# Mutating a minibinder against an AraC-type domain protein

The target is an AraC-type arabinose-binding/dimerisation domain-containing protein from Flavobacteriales.

Target sequence: MKAFRIQNDKNGNSYFEEGTLPEYFDFHSERFIIQTKIEEYQKHQHQAPRYQYVITLKGKLKFTTSDDKHFIIEPGILLIAKDTAGEGHSWEIIDGNEWHRIYIVPNQNAPDGFIPDN

Starting binder sequence: MRIETIEIFVPYDTDNPELLKKQEENLEKAQRRIQRALKGYKGPIDQKIRVILREDPEGIVLLVEITVKD

All structures and binding effects described here are computed predictions, not measurements.

## Step 1: P11Y

Binder P11, in strand 1, only grazes target P75. With the larger, aromatic tyrosine in its place, the design ranks better than the start and becomes the running best.

Y11 makes equally faint contact with P75, while elsewhere binder R50 gains packing against target D26. The local contacts do not explain the gain, though removing a proline may suit the strand's backbone.

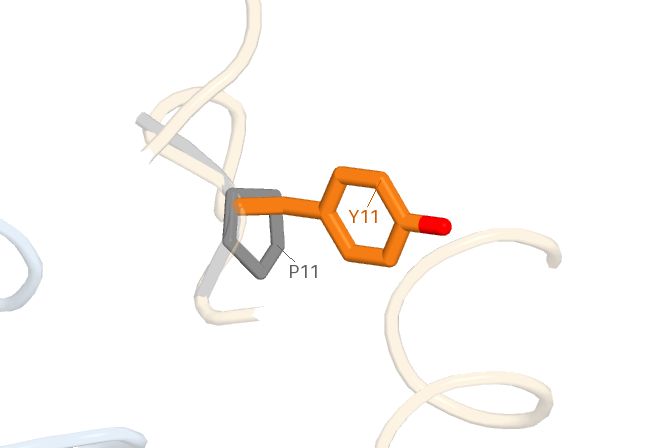
Close-up of P11Y, with the old side chain gray and the new one orange; target residues, blue in other close-ups, are too distant to appear. The close-ups each come from a single predicted structure, whose polar contacts are dashed; the description keeps to bonds found in a majority of the models.

## Step 2: E24D/L27V/E55K

In binder helix 1, E24 forms a salt bridge with target K58, and L27 rests against target I34, L57 and I102; both are shortened. In strand 2, E55 becomes lysine. The glutamate touches target M1 and E23, sharing a backbone hydrogen bond with the latter despite their like charges. The modelled interface improves, and all three mutations are carried forward.

D24 loses the salt bridge and V27 no longer reaches I102, while K55 retains the packing and backbone bond. Relief of repulsion near E23 plausibly helps, but this step cannot separate the mutations.

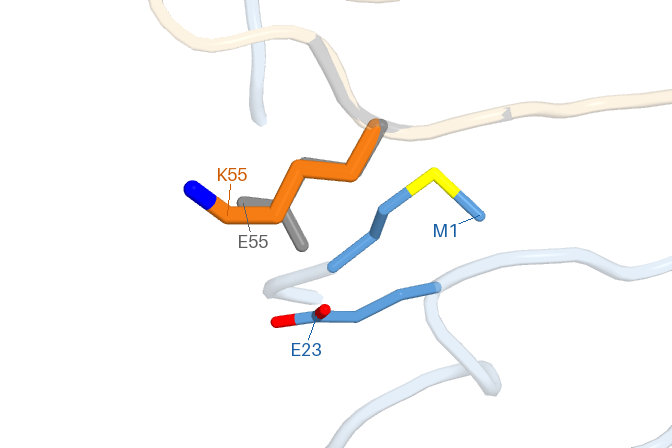
E55K beside target M1 and E23.

## Step 3: Q23L

Binder Q23, in helix 1, hydrogen-bonds to the backbone of target L57. Changing it to leucine gives a poorer predicted binder than the running best, so glutamine stays.

L23 has no lasting contact with the target. Its hydrocarbon side chain cannot form the hydrogen bond, which probably helps anchor the helix.

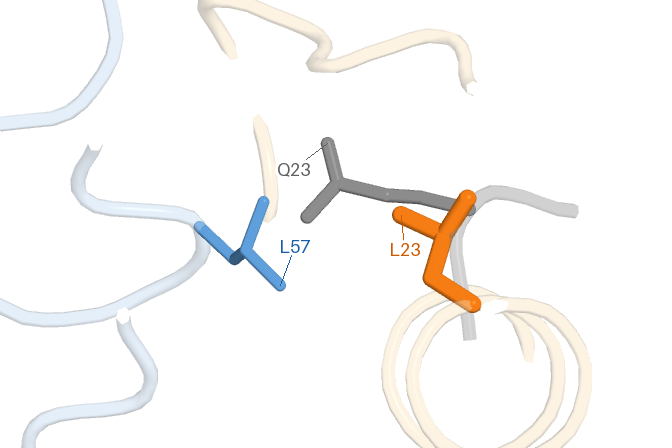
Q23L with target L57.

## Step 4: Y41V/I60R

Valine replaces binder Y41, a loop residue without stable target contact, and arginine replaces I60, which nestles against target M1, G76 and L78 from strand 3. The pair ranks far worse and is discarded.

The binder shifts, and neither new residue engages the target steadily. Some contacts form elsewhere, but others disappear, including the backbone bond between binder I49 and target S29. A charge in a nonpolar patch is the likely problem, although Y41V may contribute.

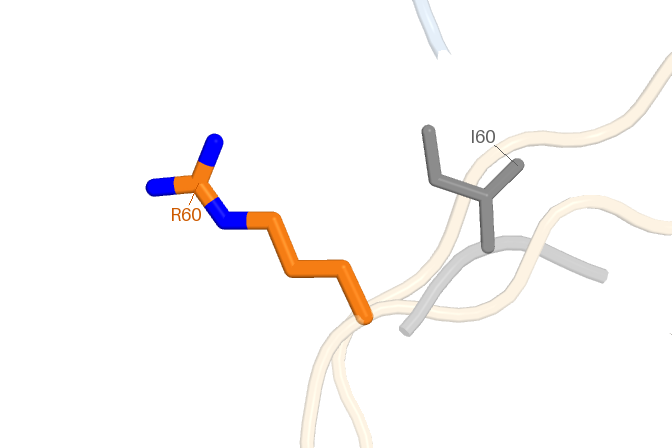
I60R, with the old binder overlaid on the new pose and no target residue near enough to draw.

## Step 5: R50K/I60E/V64I

Binder R50, in strand 2, is salt-bridged to target D26. In strand 3, I60 meets target M1, G76 and L78, and V64 meets target F32. Mutated to lysine, glutamate and isoleucine respectively, they give a design that severely underperforms in silico and is dropped.

No reliable binding arrangement emerges, so the new contacts cannot be read. I60E is the least conservative mutation and again puts a charge at a hydrophobic position, making it the leading but unproven suspect.

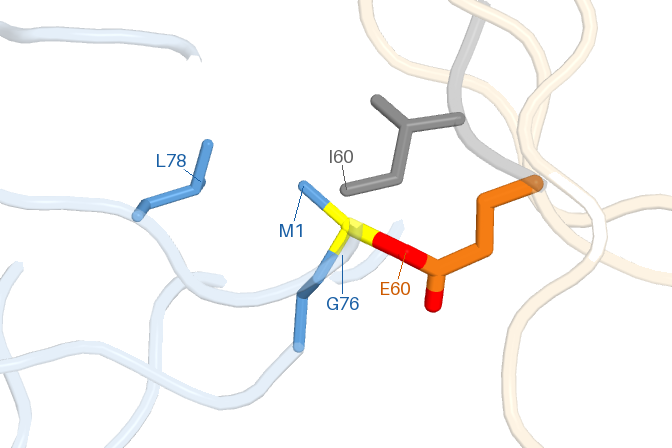
I60E with target M1, G76 and L78.

## Step 6: I49M/V51I/K55R

These mutations lie along binder strand 2, where I49, V51 and K55 pair backbone to backbone with target S29, F27 and E23. Each also packs against its partner, with V51 reaching target I104 and K55 target M1. The modelled interface deteriorates sharply, and the running best stands.

The backbone bonds survive. M49 adds contact with target R31 and F32, I51 touches F32, and R55 forms a salt bridge with E23. These contacts do not account for the drop, and they show that touching more of the target need not help.

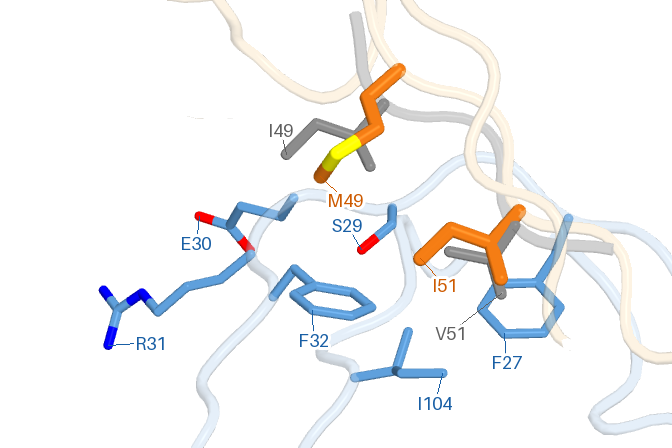
V51I and I49M among target F27, S29, E30, R31, F32 and I104.

## Step 7: K55R

Arginine alone now replaces binder K55, which lies against target M1 and E23. The design ranks worse, and lysine is retained.

R55 preserves the packing and backbone bond and adds a salt bridge to E23, so the contacts leave the loss unexplained. The penalty is smaller than in step 6, suggesting that I49M, V51I or both added to it there.

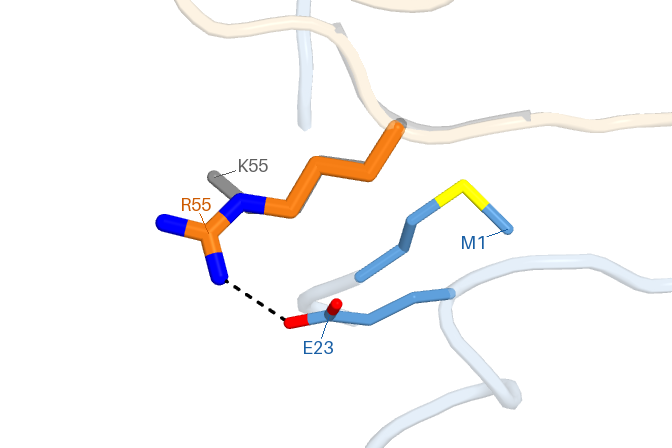
K55R next to target M1 and E23.

## Step 8: L20M

Binder L20, in helix 1, has no consistent partner on the target. A design with the more flexible methionine here outperforms the running best in silico and takes its place.

M20 brushes target K58, and binder D24, one helical turn away, now forms a salt bridge with that lysine. The benefit may be indirect, with methionine helping the charged pair to meet.

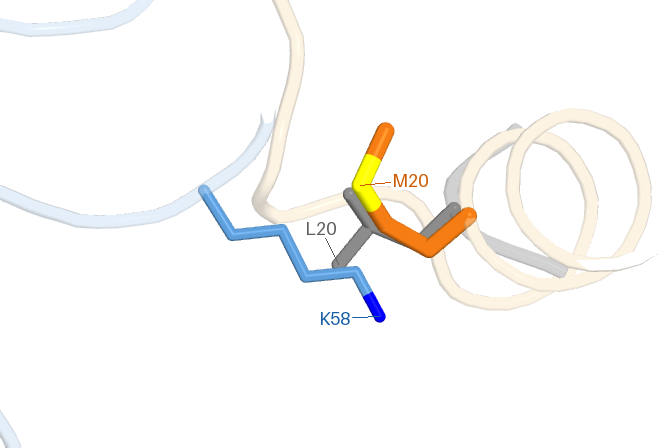
L20M near target K58.

## Step 9: V64W

Tryptophan replaces binder V64, the small strand 3 residue resting on target F32. The result is a much poorer predicted binder and is not kept.

W64 reaches both F32 and target I102, but binder I8 loses contact with those same residues, and binder L62 loses F32. Although binder L53 gains target I55, the bulky ring appears to displace neighbours that already fit this hydrophobic surface.

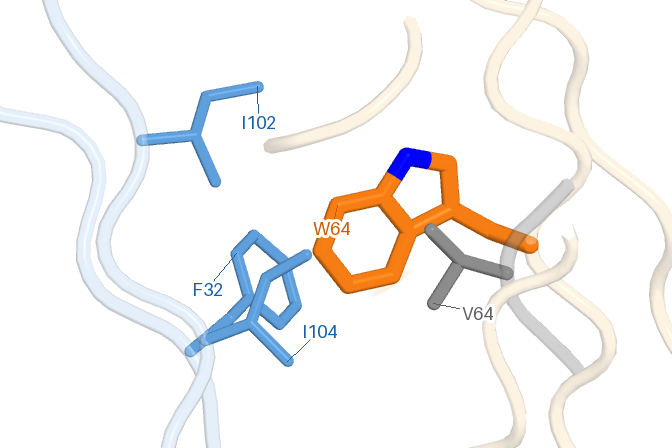
V64W with target F32, I102 and I104.

## Step 10: K55E

Binder K55, touching target M1 and E23, reverts to the starting glutamate. The modelled interface deteriorates, so lysine remains.

E55 keeps the backbone bond to E23 and gains a hydrogen bond to the backbone of M1, but stops packing against E23. An acid probably sits poorly beside another acid, which supports a contribution from E55K in step 2. Charge cannot be the whole explanation, since arginine also trails lysine.

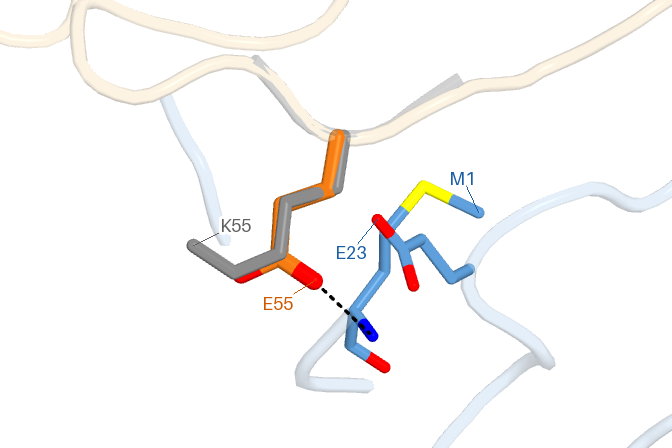
K55E alongside target M1 and E23.

## Step 11: Q31P

Binder Q31 leans on target I34 from helix 1. With proline here, the design ranks far worse and is set aside.

P31 still touches that isoleucine, but binder V27 loses it, and binder I49 loses its packing and backbone bond with target S29. Proline lacks the amide hydrogen needed within a helix, so a distortion may spread to other parts of the interface.

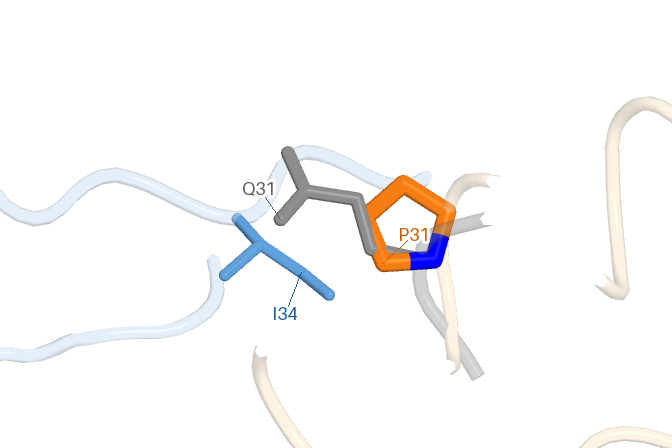
Q31P against target I34.

## Step 12: I34N

The binder's own I34, in helix 1, contacts target F32. Swapping it for polar asparagine leaves the ranking essentially unchanged, and the running best keeps isoleucine.

N34 maintains the packing and hydrogen-bonds to the backbone of F32. Meanwhile binder I6 takes over from I8 against F32, and binder Q23 trades its hydrogen bond with target L57 for packing. The gains and losses may roughly cancel.

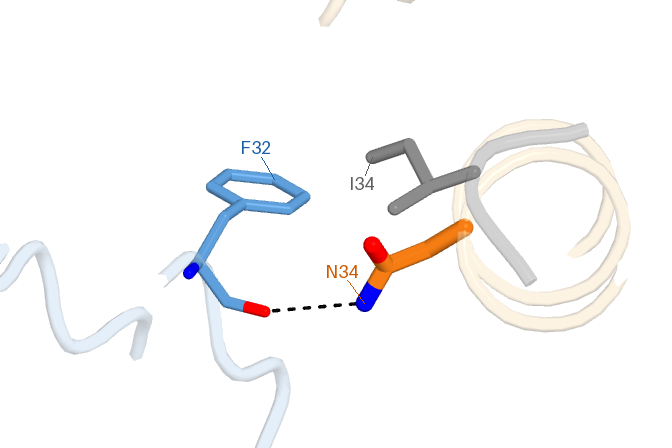
I34N beside target F32.

## Step 13: M20F/Q31L/L53V

In binder helix 1, M20 skims target K58 and Q31 touches target I34. In strand 2, L53 contacts target M1 and F27 and pairs with the backbone of target F25. Substituting phenylalanine, leucine and valine respectively yields a far poorer predicted binder, and none is adopted.

F20 finds no stable contact, L31 keeps its partner, and V53 keeps its contacts while adding packing on F25. Elsewhere, despite some gains, binder I8 separates from target F32 and I102, and binder T14 from target P75. Those losses may matter, but no single mutation can be blamed.

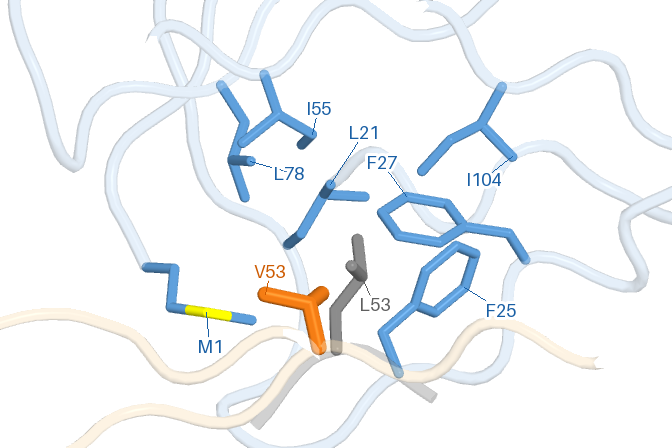
L53V among target M1, L21, F25, F27, I55, L78 and I104.

## Step 14: I8L/V51F/R54M

Leucine replaces binder I8, which touches target F32 and I102 from strand 1. In strand 2, phenylalanine replaces V51, which meets target F27, F32 and I104, and methionine replaces R54, which lies on target Y24. This combination underperforms in silico and is left behind.

L8 loses I102, F51 extends to target S29, and M54 stays on Y24. New contacts form at target H28, but binder I49 parts from S29 and binder D24 loses its salt bridge. Crowding of the paired strands by F51 is one possible cause, not tested separately.

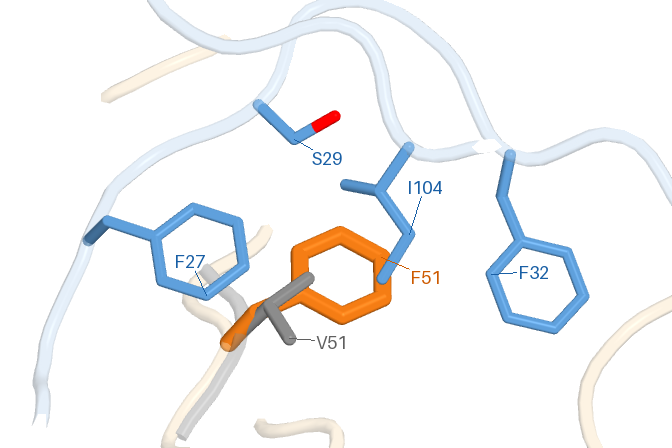
V51F with target F27, S29, F32 and I104.

## Step 15: R54K

Binder R54, lying against target Y24, becomes lysine and so keeps its positive charge. The design ranks about the same, and arginine stays.

K54 also rests on Y24. Either long side chain can probably offer the aromatic ring a similar surface.

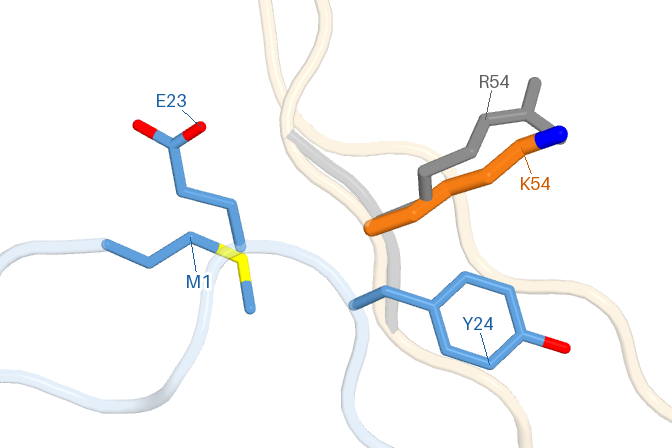
R54K with target M1, E23 and Y24.

## Step 16: R50A

Binder R50, the strand 2 salt-bridge partner of target D26, is trimmed to alanine. The modelled interface deteriorates greatly, and the mutation is rejected.

A50 makes only glancing contact with target F27 and H28, and the salt bridge is gone. Because this mutation stands alone, it suggests that the long, positive side chain reaching D26 is an important anchor.

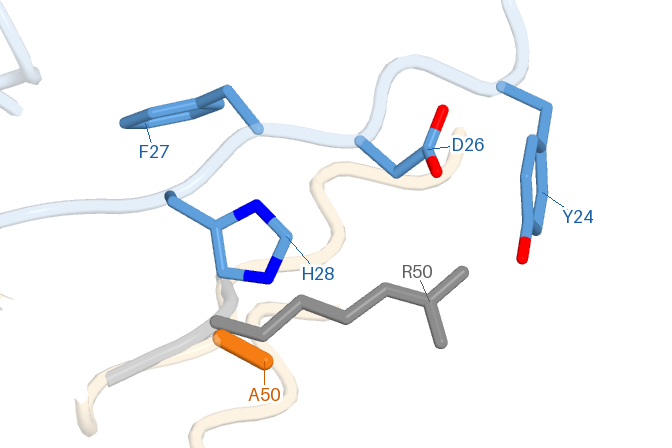
R50A near target Y24, D26, F27 and H28.

## Step 17: L19K/L62V

Lysine replaces binder L19, a helix 1 residue without persistent target contact, and valine replaces L62, which touches target F32 and I55 from strand 3. The design is a better predicted binder, and both mutations join the running best.

K19 likewise has no steady partner, while V62 keeps the leucine's contacts. Binder L53 gives up target M1 and packs against target F25 and I55. The smaller valine may make room for this, and lysine may suit an exposed position, but their effects are not separated.

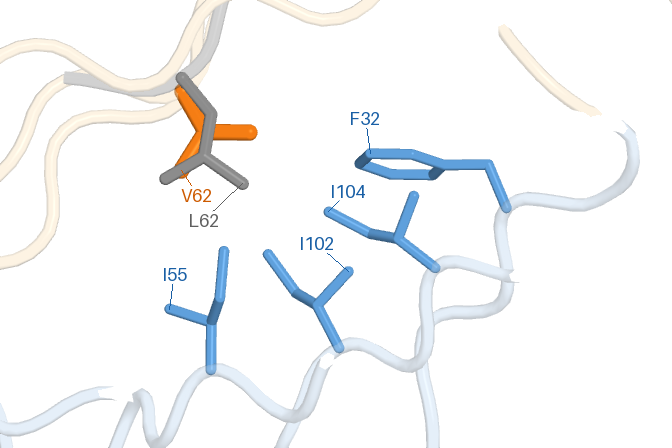
L62V among target F32, I55, I102 and I104.

## The resulting design: P11Y/L19K/L20M/E24D/L27V/E55K/L62V

The design from step 17 is the best overall and ranks far better than the start.

Its sequence is: MRIETIEIFVYYDTDNPEKMKKQDENVEKAQRRIQRALKGYKGPIDQKIRVILRKDPEGIVVLVEITVKD

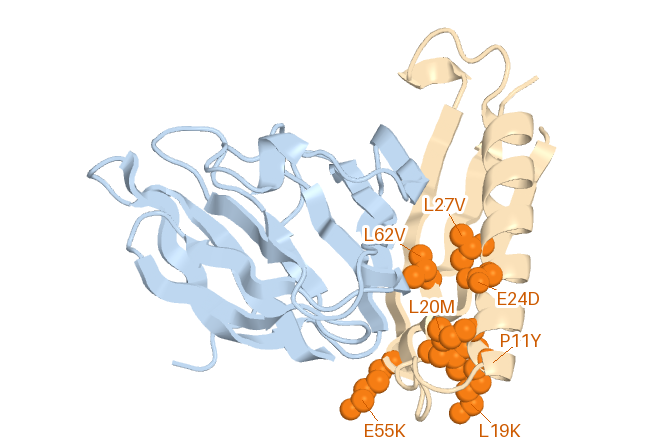
The whole final complex, with the target pale blue, the binder pale orange and side chains that differ from the start as orange spheres.

## What this target wants from a binder

The predictions favor a binder whose strand 2 pairs with the target backbone, joining binder positions 49, 51, 53 and 55 to target S29, F27, F25 and E23. Along this strand they favor arginine at 50, facing target D26, and lysine over arginine or glutamate at 55. Position 54 accepts arginine or lysine against target Y24.

Beside the paired strands, modest hydrophobic side chains fare well. Binder I8, V51, L53, V62 and V64 cover the surface formed by target F27, F32, I55, I102 and I104, while binder I60 fits against target M1, G76 and L78.

In helix 1, the models favor Q23 for its hydrogen bond to the backbone of target L57, and M20, which accompanies a salt bridge from binder D24 to target K58. Binder V27 and Q31 rest on target I34, and binder position 34 tolerates isoleucine or asparagine.

The predictions argue against alanine at binder position 50, tryptophan at 64, proline at 31 and leucine at 23. Charge at 60 and extra bulk at 51 also look unfavorable, although both appear only alongside other mutations.